The target is an immunoglobulin V-set domain-containing protein from the common carp, Cyprinus carpio carpio.

Target sequence: MEGESVTLNTDVTEIHKHDDILWKYGAEKSLIAKINQETGNSSTYDVPDGRFRDRLKLDDQTGSLTITNITTQHAGLYEVKIAAAKLSSKTFILSVFQRGQCLE

The site spans strand residues Asp20, Ile21, Leu22, Lys24, Lys34, Asn36, Asn41, Lys81, Ala83 and Leu87, and loop residues His18, Glu38, Thr39 and Ala84 to Lys86. The binder is an antibody Fv.

Starting design: VH: EVQLQQSGAELVRPGALVKLSCKASGFSITDYDMHWVKQRPEQGLEWIGRIYAGSGSIIYDPKFQGKASITADTSSNTAYLQLSSLTSEDTAVYYCARPLRLTTVGAMGYWGQGTSVTVSS VL: DIQMTQSPASLSVSVGETVTITCRASENINDYLAWYQQKQGKSPQLLVYAGDFLEDGVPSRFSGSGSGTQYSLKINSLQSEDFGNYYCQHAKAGEIMTFGGGTKLEIK

The two are predicted to dock like this:
Amino acid sequence: MEGESVTLNTDVTEIHKHDDILWKYGAEKSLIAKINQETGNSSTYDVPDGRFRDRLKLDDQTGSLTITNITTQHAGLYEVKIAAAKLSSKTFILSVFQRGQCLE
Amino acid sequence: EVQLQQSGAELVRPGALVKLSCKASGFSITDYDMHWVKQRPEQGLEWIGRIYAGSGSIIYDPKFQGKASITADTSSNTAYLQLSSLTSEDTAVYYCARPLRLTTVGAMGYWGQGTSVTVSS
Amino acid sequence: DIQMTQSPASLSVSVGETVTITCRASENINDYLAWYQQKQGKSPQLLVYAGDFLEDGVPSRFSGSGSGTQYSLKINSLQSEDFGNYYCQHAKAGEIMTFGGGTKLEIK
């Protein structure tokens, strides 16, 4: 629902020193977050229209991504790629609905 | 700081044998694979093989089986590449390299400066 | 043994242009792919690992993409310091790590 927060879970209980995580959004696979655990660098990124500004939070232990104050602009495909002991990825499809749109 | 310091240039005759060294600092070679890469003049990169000194496991590209011998000395933290029965085809720069990560991702984040081997005909 | 076919072999482009270099693996390599830059007289330098992870310190104008057997390196807004040779590699620990044939990038 619009206005809420959503957490996209990596299902990782703990990120280790040599692990890397990337979060990508949309058909263009825009980088919106990353973790380089060896250097301790974690970052979030916006896309050109500013829709993620101040709305992304990374969990430093799991790499899970929280999107706050969701609007219909945040709907779409999200992908996390985890480079740990093995490479793995997980895809999320986020649907966002406005209240009161289902009349008749 | 991770560094790979390779031995100096070699000028050798055909049929000879040469042993190149790669001394690691900033990490233990028992923890990471140590790789060797060949580059002939104005040619591309060729992966020769690697050693994991922690177990003694060695893998070669089949093209270098019988030509190359990779060893390591853990007490000196040094990997070696020995090339036998040298020909003009062995004239190249030889690099040692270490993976960026202790994972299945094998991408080589650290490289030595290279050792030039010239086989005079 | 996995064969890596890289194209093009050479490119001549102007500063500010966008370049794409491609690499095809003879079988699915499951994103175990690296990209390197090598300037003349220098050791190779890692740009991209695991298909699309950018090495720290590499400018954001570089990006990797692809999956399965098809991978690409893209350079947006090419700079004069970007000329040199580029190599892809099948890069998985415990396996034979074959390089592509390389791409020479020349600034027009």

H: and L: mark its heavy and light chains, each numbered sequentially; target residues have no prefix. All structures and binding effects here are computed predictions, not experimental findings. Each variant is made from, and compared with, the best design so far, called the parent sequence.

Would L:Tyr49→Asn change how the antibody binds? This framework tyrosine packs against Asp20 and hydrogen-bonds to it.

Prediction: Yes, it binds far more weakly, and the model cannot place it reliably. Asparagine is probably too short to replace the ring and its hydroxyl.

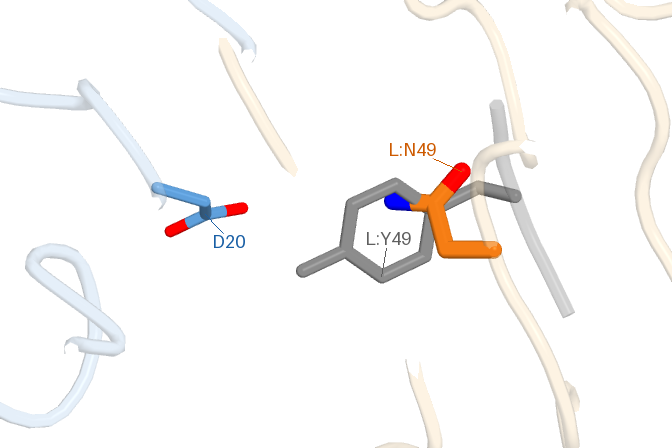
L:Tyr49→Asn near Asp20, with the old side chain gray, the new one orange and the target blue. The close-ups each come from a single predicted structure, whose polar contacts are dashed; the text goes by what most predictions agree on, which may be fewer bonds.

Should I prioritize L:Asp56→Tyr? This CDR-L2 aspartate hydrogen-bonds to Asn36 and Thr39.

Prediction: There is no particular reason to; binding is about the same, and the parent stays. The hydrogen bonds go, but tyrosine packs on Thr39 and H:Thr103 gains contact with Ala85, which may compensate.

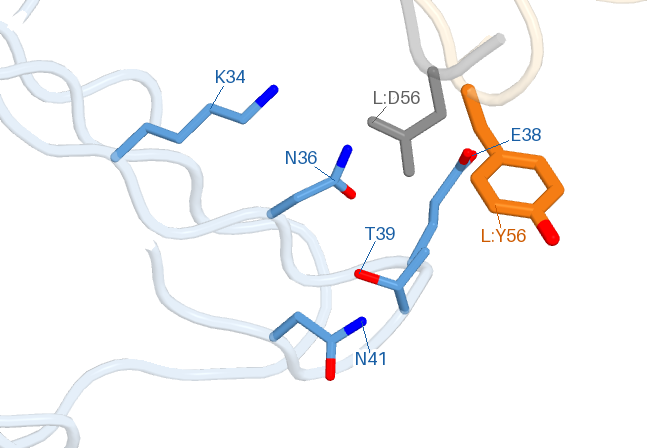
L:Asp56→Tyr with Lys34, Asn36, Glu38, Thr39 and Asn41.

Is L:Asn30→Asp likely to gain or lose affinity? The asparagine, in CDR-L1, only grazes Leu87.

Prediction: It likely gains affinity and becomes the parent. Aspartate is just as peripheral, although the H:Leu102 backbone gains a hydrogen bond to His18. Local contacts do not explain the gain; the negative charge may suit the site's lysines from a distance.

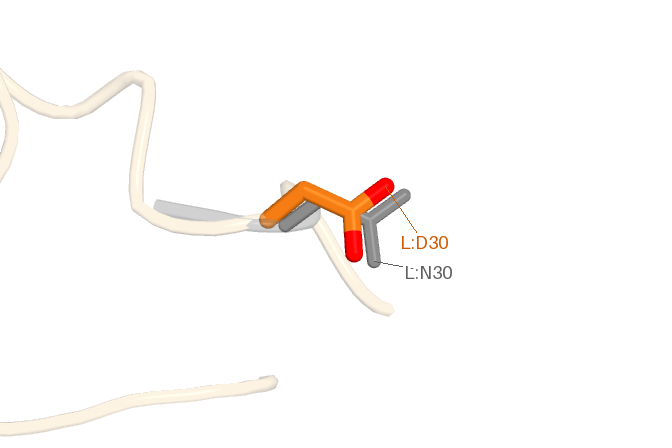
L:Asn30→Asp, with no target residue close enough to draw.

How does H:Val105→Ile/L:Ala50→Phe bind compared with the parent? The CDR-H3 valine and CDR-L2 alanine both rest against Leu87, and the alanine's backbone hydrogen-bonds to Lys81.

Prediction: It binds far more weakly, with no dependable binding geometry. Two enlarged side chains may crowd Leu87, but their effects cannot be separated here.

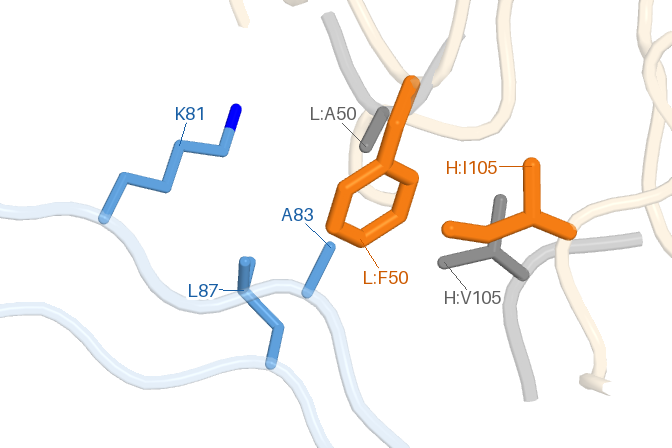
H:Val105→Ile/L:Ala50→Phe with Lys81, Ala83 and Leu87.

Would L:Phe53→Arg make any difference to binding? This CDR-L2 ring lies across Asp20, Ile21, Leu22, Lys81 and Ala83.

Prediction: Yes, binding is much weaker, and the complex becomes uncertain. Arginine probably cannot reproduce the ring's broad nonpolar contact, and it brings positive charge near Lys81.

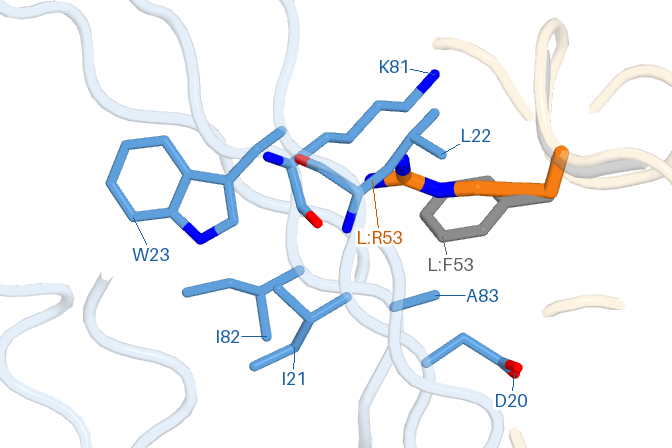
L:Phe53→Arg laid onto the earlier design's pose, with Asp20 to Trp23 and Lys81 to Ala83.

Is L:Tyr32→Val worth prioritizing? The CDR-L1 tyrosine packs on Leu87 and hydrogen-bonds to its backbone.

Prediction: No, binding falls sharply, and no trustworthy arrangement emerges. Valine has neither the reach nor the hydroxyl that seem to hold Leu87.

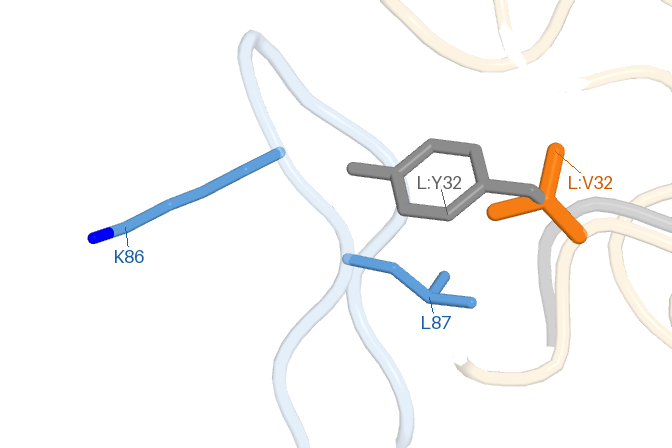
L:Tyr32→Val with Lys86 and Leu87.

Would you expect L:Tyr49→His to gain or lose affinity? The tyrosine supplies both packing and a hydrogen bond at Asp20.

Prediction: It likely loses affinity. Histidine keeps the hydrogen bond but not the packing. The loss is milder than with asparagine, suggesting that a smaller polar ring does part of the job.

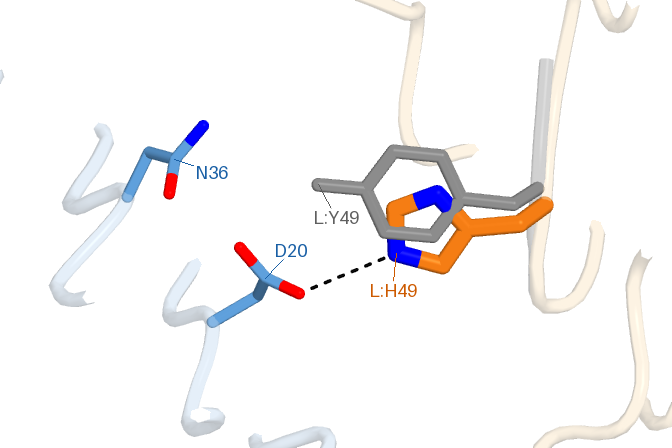
L:Tyr49→His with Asp20 and Asn36.

How does H:Thr104→Arg/L:Glu55→Val compare with the parent? The CDR-H3 threonine packs on Ala85 and hydrogen-bonds to its backbone, while the CDR-L2 glutamate makes no lasting target contact.

Prediction: It binds more tightly, and both mutations are carried forward. Arginine makes a backbone-to-backbone hydrogen bond with Ala85 and packs on Ala85 and Lys86; valine makes no steady contact. H:Thr103 also gains packing on Ala85, and L:Asp56 on Asn36. Wider coverage of the target loop may help, but neither mutation can be credited alone.

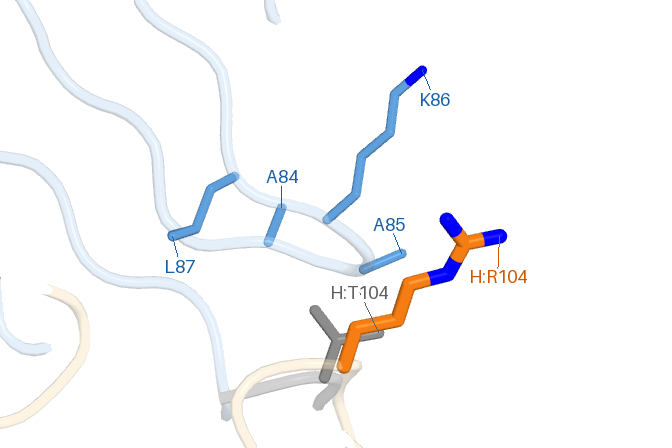
H:Thr104→Arg with Ala84, Ala85, Lys86 and Leu87.

Would H:Val105→Thr bind any differently? The valine packs against Leu87.

Prediction: Yes, more weakly. Threonine only brushes Ala83 and Leu87. H:Thr103 shifts its packing from Ala85 to His18, and L:Asp56 stops packing on Asn36. Swapping a methyl for a hydroxyl probably spoils a nonpolar contact.

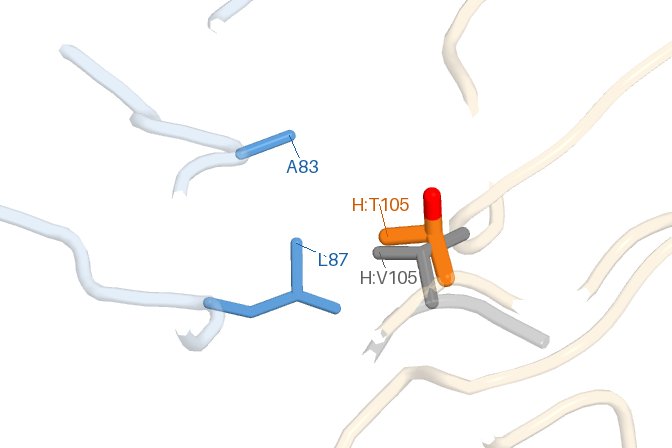
H:Val105→Thr with Ala83 and Leu87.

Should L:Asp56→Ser be a priority? The aspartate hydrogen-bonds to Asn36 and Thr39 and now also packs on Asn36.

Prediction: No, binding drops steeply. Serine hardly reaches Asn36, Thr39 or Asn41. Since tyrosine is tolerated in an earlier parent, the likely problem is losing the hydrogen bonds without adding packing in return.

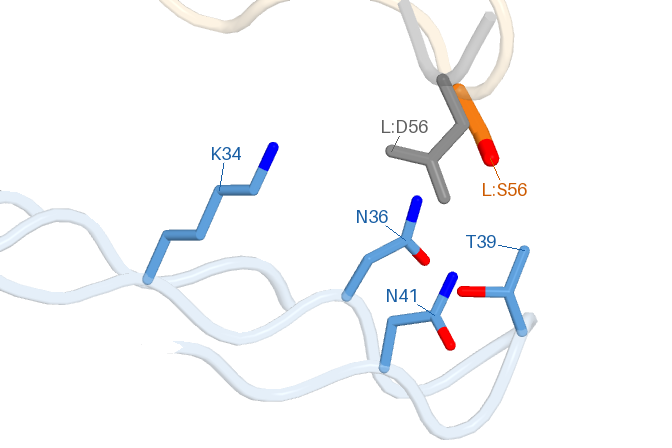
L:Asp56→Ser with Lys34, Asn36, Thr39 and Asn41.

Is affinity likely to rise or fall with H:Arg101→Leu? This CDR-H3 arginine forms salt bridges with Asp20 and Glu38, hydrogen-bonds to Asn36 and packs on His18.

Prediction: It likely falls a long way, and the model finds no convincing complex. Leucine offers no charge or side-chain hydrogen bonds, presumably leaving the acidic patch without a partner.

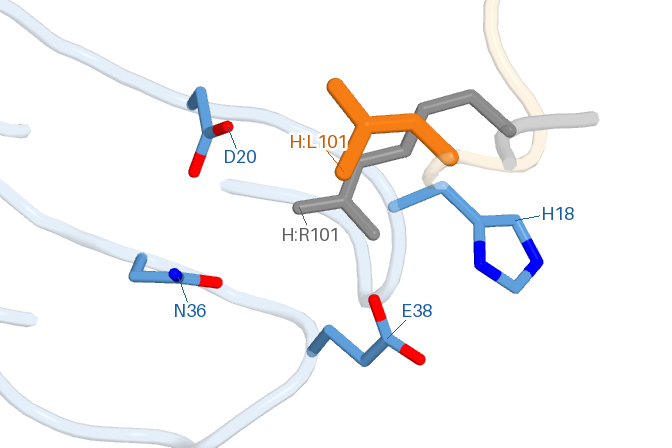
H:Arg101→Leu with His18, Asp20, Asn36 and Glu38.

How well does H:Val105→Thr/L:Tyr32→Leu bind relative to the parent? Both original residues pack on Leu87, and the tyrosine also hydrogen-bonds to its backbone.

Prediction: It binds far more weakly, and its placement is unreliable. The threonine mutation alone costs less, so leucine probably adds to the damage. Like valine at L:32, it lacks the ring and hydroxyl.

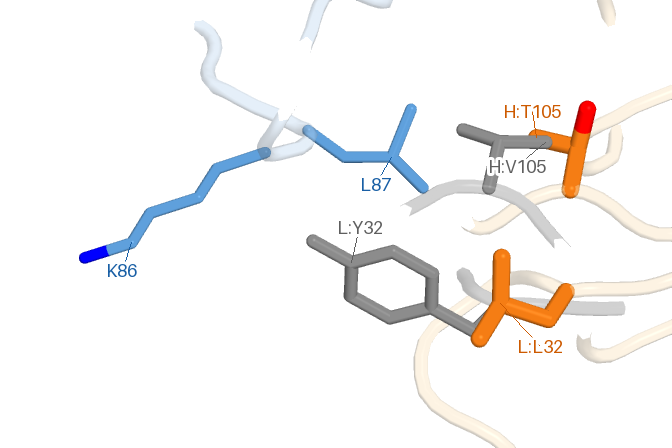
H:Val105→Thr/L:Tyr32→Leu with Lys86 and Leu87.

Would L:Phe53→Leu alter binding? The phenylalanine covers the strand surface from Asp20 to Leu22, along with Lys81 and Ala83.

Prediction: Yes, it weakens greatly. Leucine packs only on Leu22. L:Asp56 gains a salt bridge with Lys34, but H:Arg101 loses its hydrogen bond to Asn36, H:Thr103 its packing on Ala85, and H:Arg104 its backbone bond to Ala85. Hydrophobicity alone seems insufficient without the broad, flat ring.

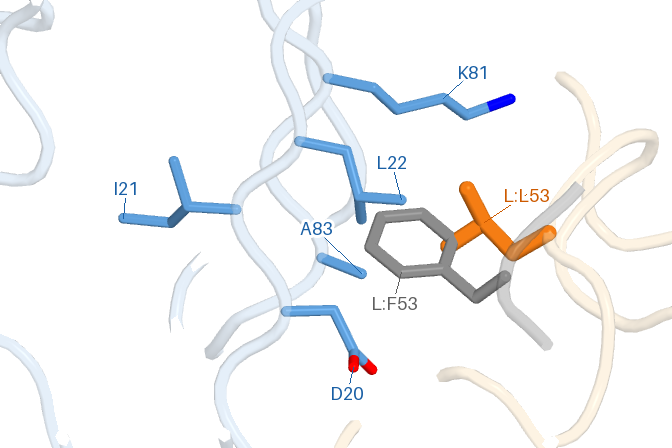
L:Phe53→Leu with Asp20, Ile21, Leu22, Lys81 and Ala83.

Should I put H:Leu102→Arg high on the list to make? This CDR-H3 leucine packs on His18 and hydrogen-bonds to it through the backbone.

Prediction: No, binding falls. Arginine keeps both interactions, so the contacts do not explain the loss. Another positive charge in this arginine-rich loop may be unfavorable.

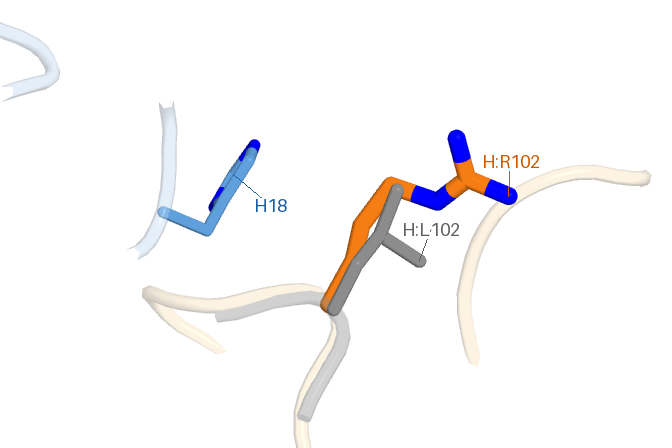
H:Leu102→Arg with His18.

Does L:Asp52→Leu stand to gain or lose affinity? The CDR-L2 aspartate forms salt bridges with Lys24 and Lys81.

Prediction: It likely loses a great deal, and how it would dock is unclear. Leucine is similar in shape but cannot pair with the lysines, which points to charge as the requirement.

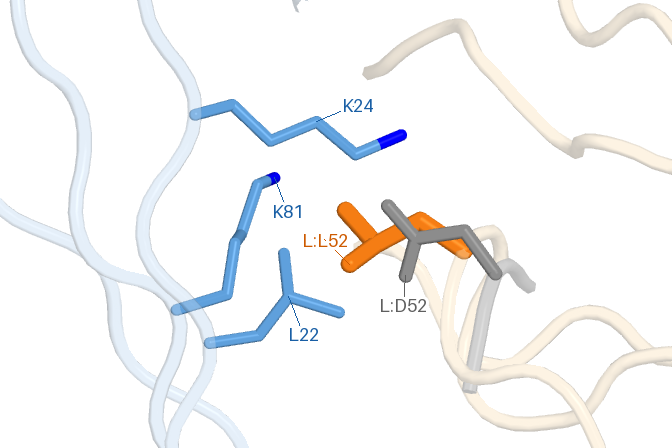
L:Asp52→Leu with Leu22, Lys24 and Lys81.

How does L:Ala50→Leu bind compared with the parent? The alanine sits against Leu87, with its backbone hydrogen-bonded to Lys81.

Prediction: It binds much more weakly. Leucine keeps both contacts, while L:Asp52 gains packing on Lys24 and L:Asp56 a salt bridge with Lys34. However, H:Thr103 and H:Arg104 lose their hold on Ala85. Extra bulk may push CDR-H3 off that loop, which would also fit the double mutant carrying phenylalanine here.

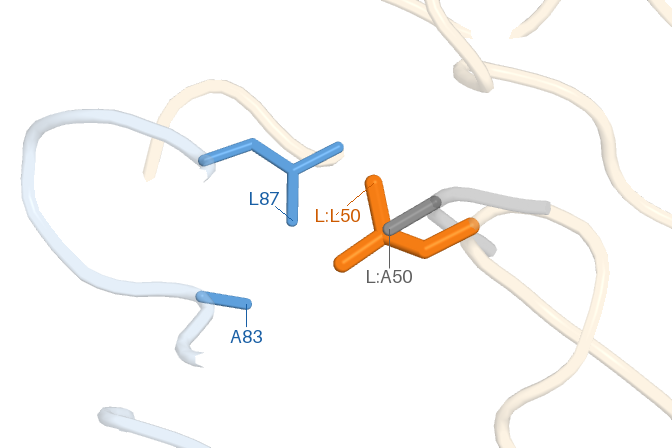
L:Ala50→Leu with Ala83 and Leu87.

Would H:Leu102→Pro bind differently from the parent? The leucine meets His18 through packing and a backbone hydrogen bond.

Prediction: Yes, more strongly, and the mutation is kept. Proline still packs on His18 but loses the hydrogen bond, while L:Asp56 gains a salt bridge with Lys34. That bridge also appears in much weaker variants, so it is not enough by itself. Proline may instead stiffen CDR-H3 in a suitable shape.

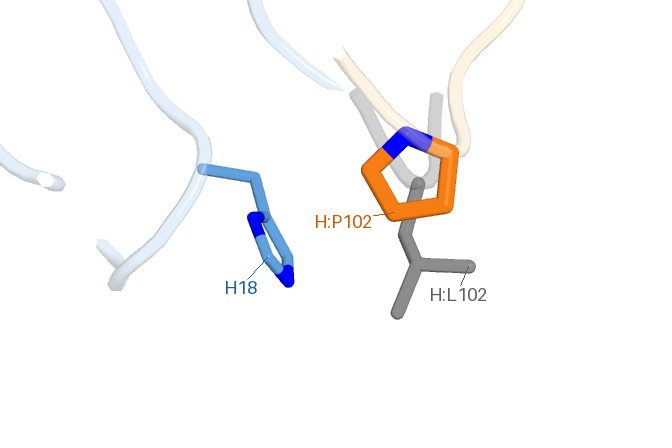
H:Leu102→Pro with His18.

The best design overall carries H:Leu102→Pro/H:Thr104→Arg/L:Asn30→Asp/L:Glu55→Val. It is predicted to bind far better than the starting design, with a confidently modelled interface.

Final design: VH: EVQLQQSGAELVRPGALVKLSCKASGFSITDYDMHWVKQRPEQGLEWIGRIYAGSGSIIYDPKFQGKASITADTSSNTAYLQLSSLTSEDTAVYYCARPLRPTRVGAMGYWGQGTSVTVSS VL: DIQMTQSPASLSVSVGETVTITCRASENIDDYLAWYQQKQGKSPQLLVYAGDFLVDGVPSRFSGSGSGTQYSLKINSLQSEDFGNYYCQHAKAGEIMTFGGGTKLEIK

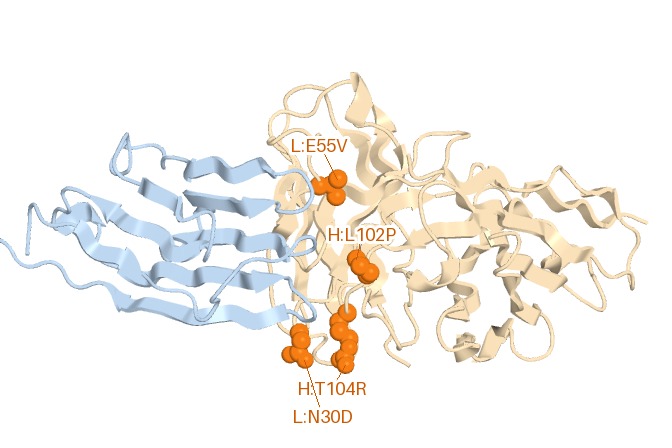
The whole final complex, with the target pale blue, the binder pale orange and side chains that differ from the start as orange spheres.

For this target, the predictions favor matched charges around an aromatic center. H:Arg101 supplies a positive charge to Asp20 and Glu38, and L:Asp52 a negative one to Lys24 and Lys81; L:Asp31 also pairs with Lys81 but is untested. L:Phe53 needs its broad ring over the strands, while L:Tyr49 and L:Tyr32 combine packing with hydrogen bonds at Asp20 and Leu87. Beside Leu87, the model prefers a small alanine at L:50 and a nonpolar valine at H:105. L:Asp56 suits the polar patch around Asn36 and Thr39, though tyrosine is tolerated.

The predicted gains come from the edges: proline at H:102, aspartate at L:30, and arginine at H:104 together with valine at L:55. The predictions argue against replacing the central aromatics, neutralizing H:101 or L:52, enlarging L:50, shrinking L:56 to serine, making H:105 polar or placing arginine at H:102.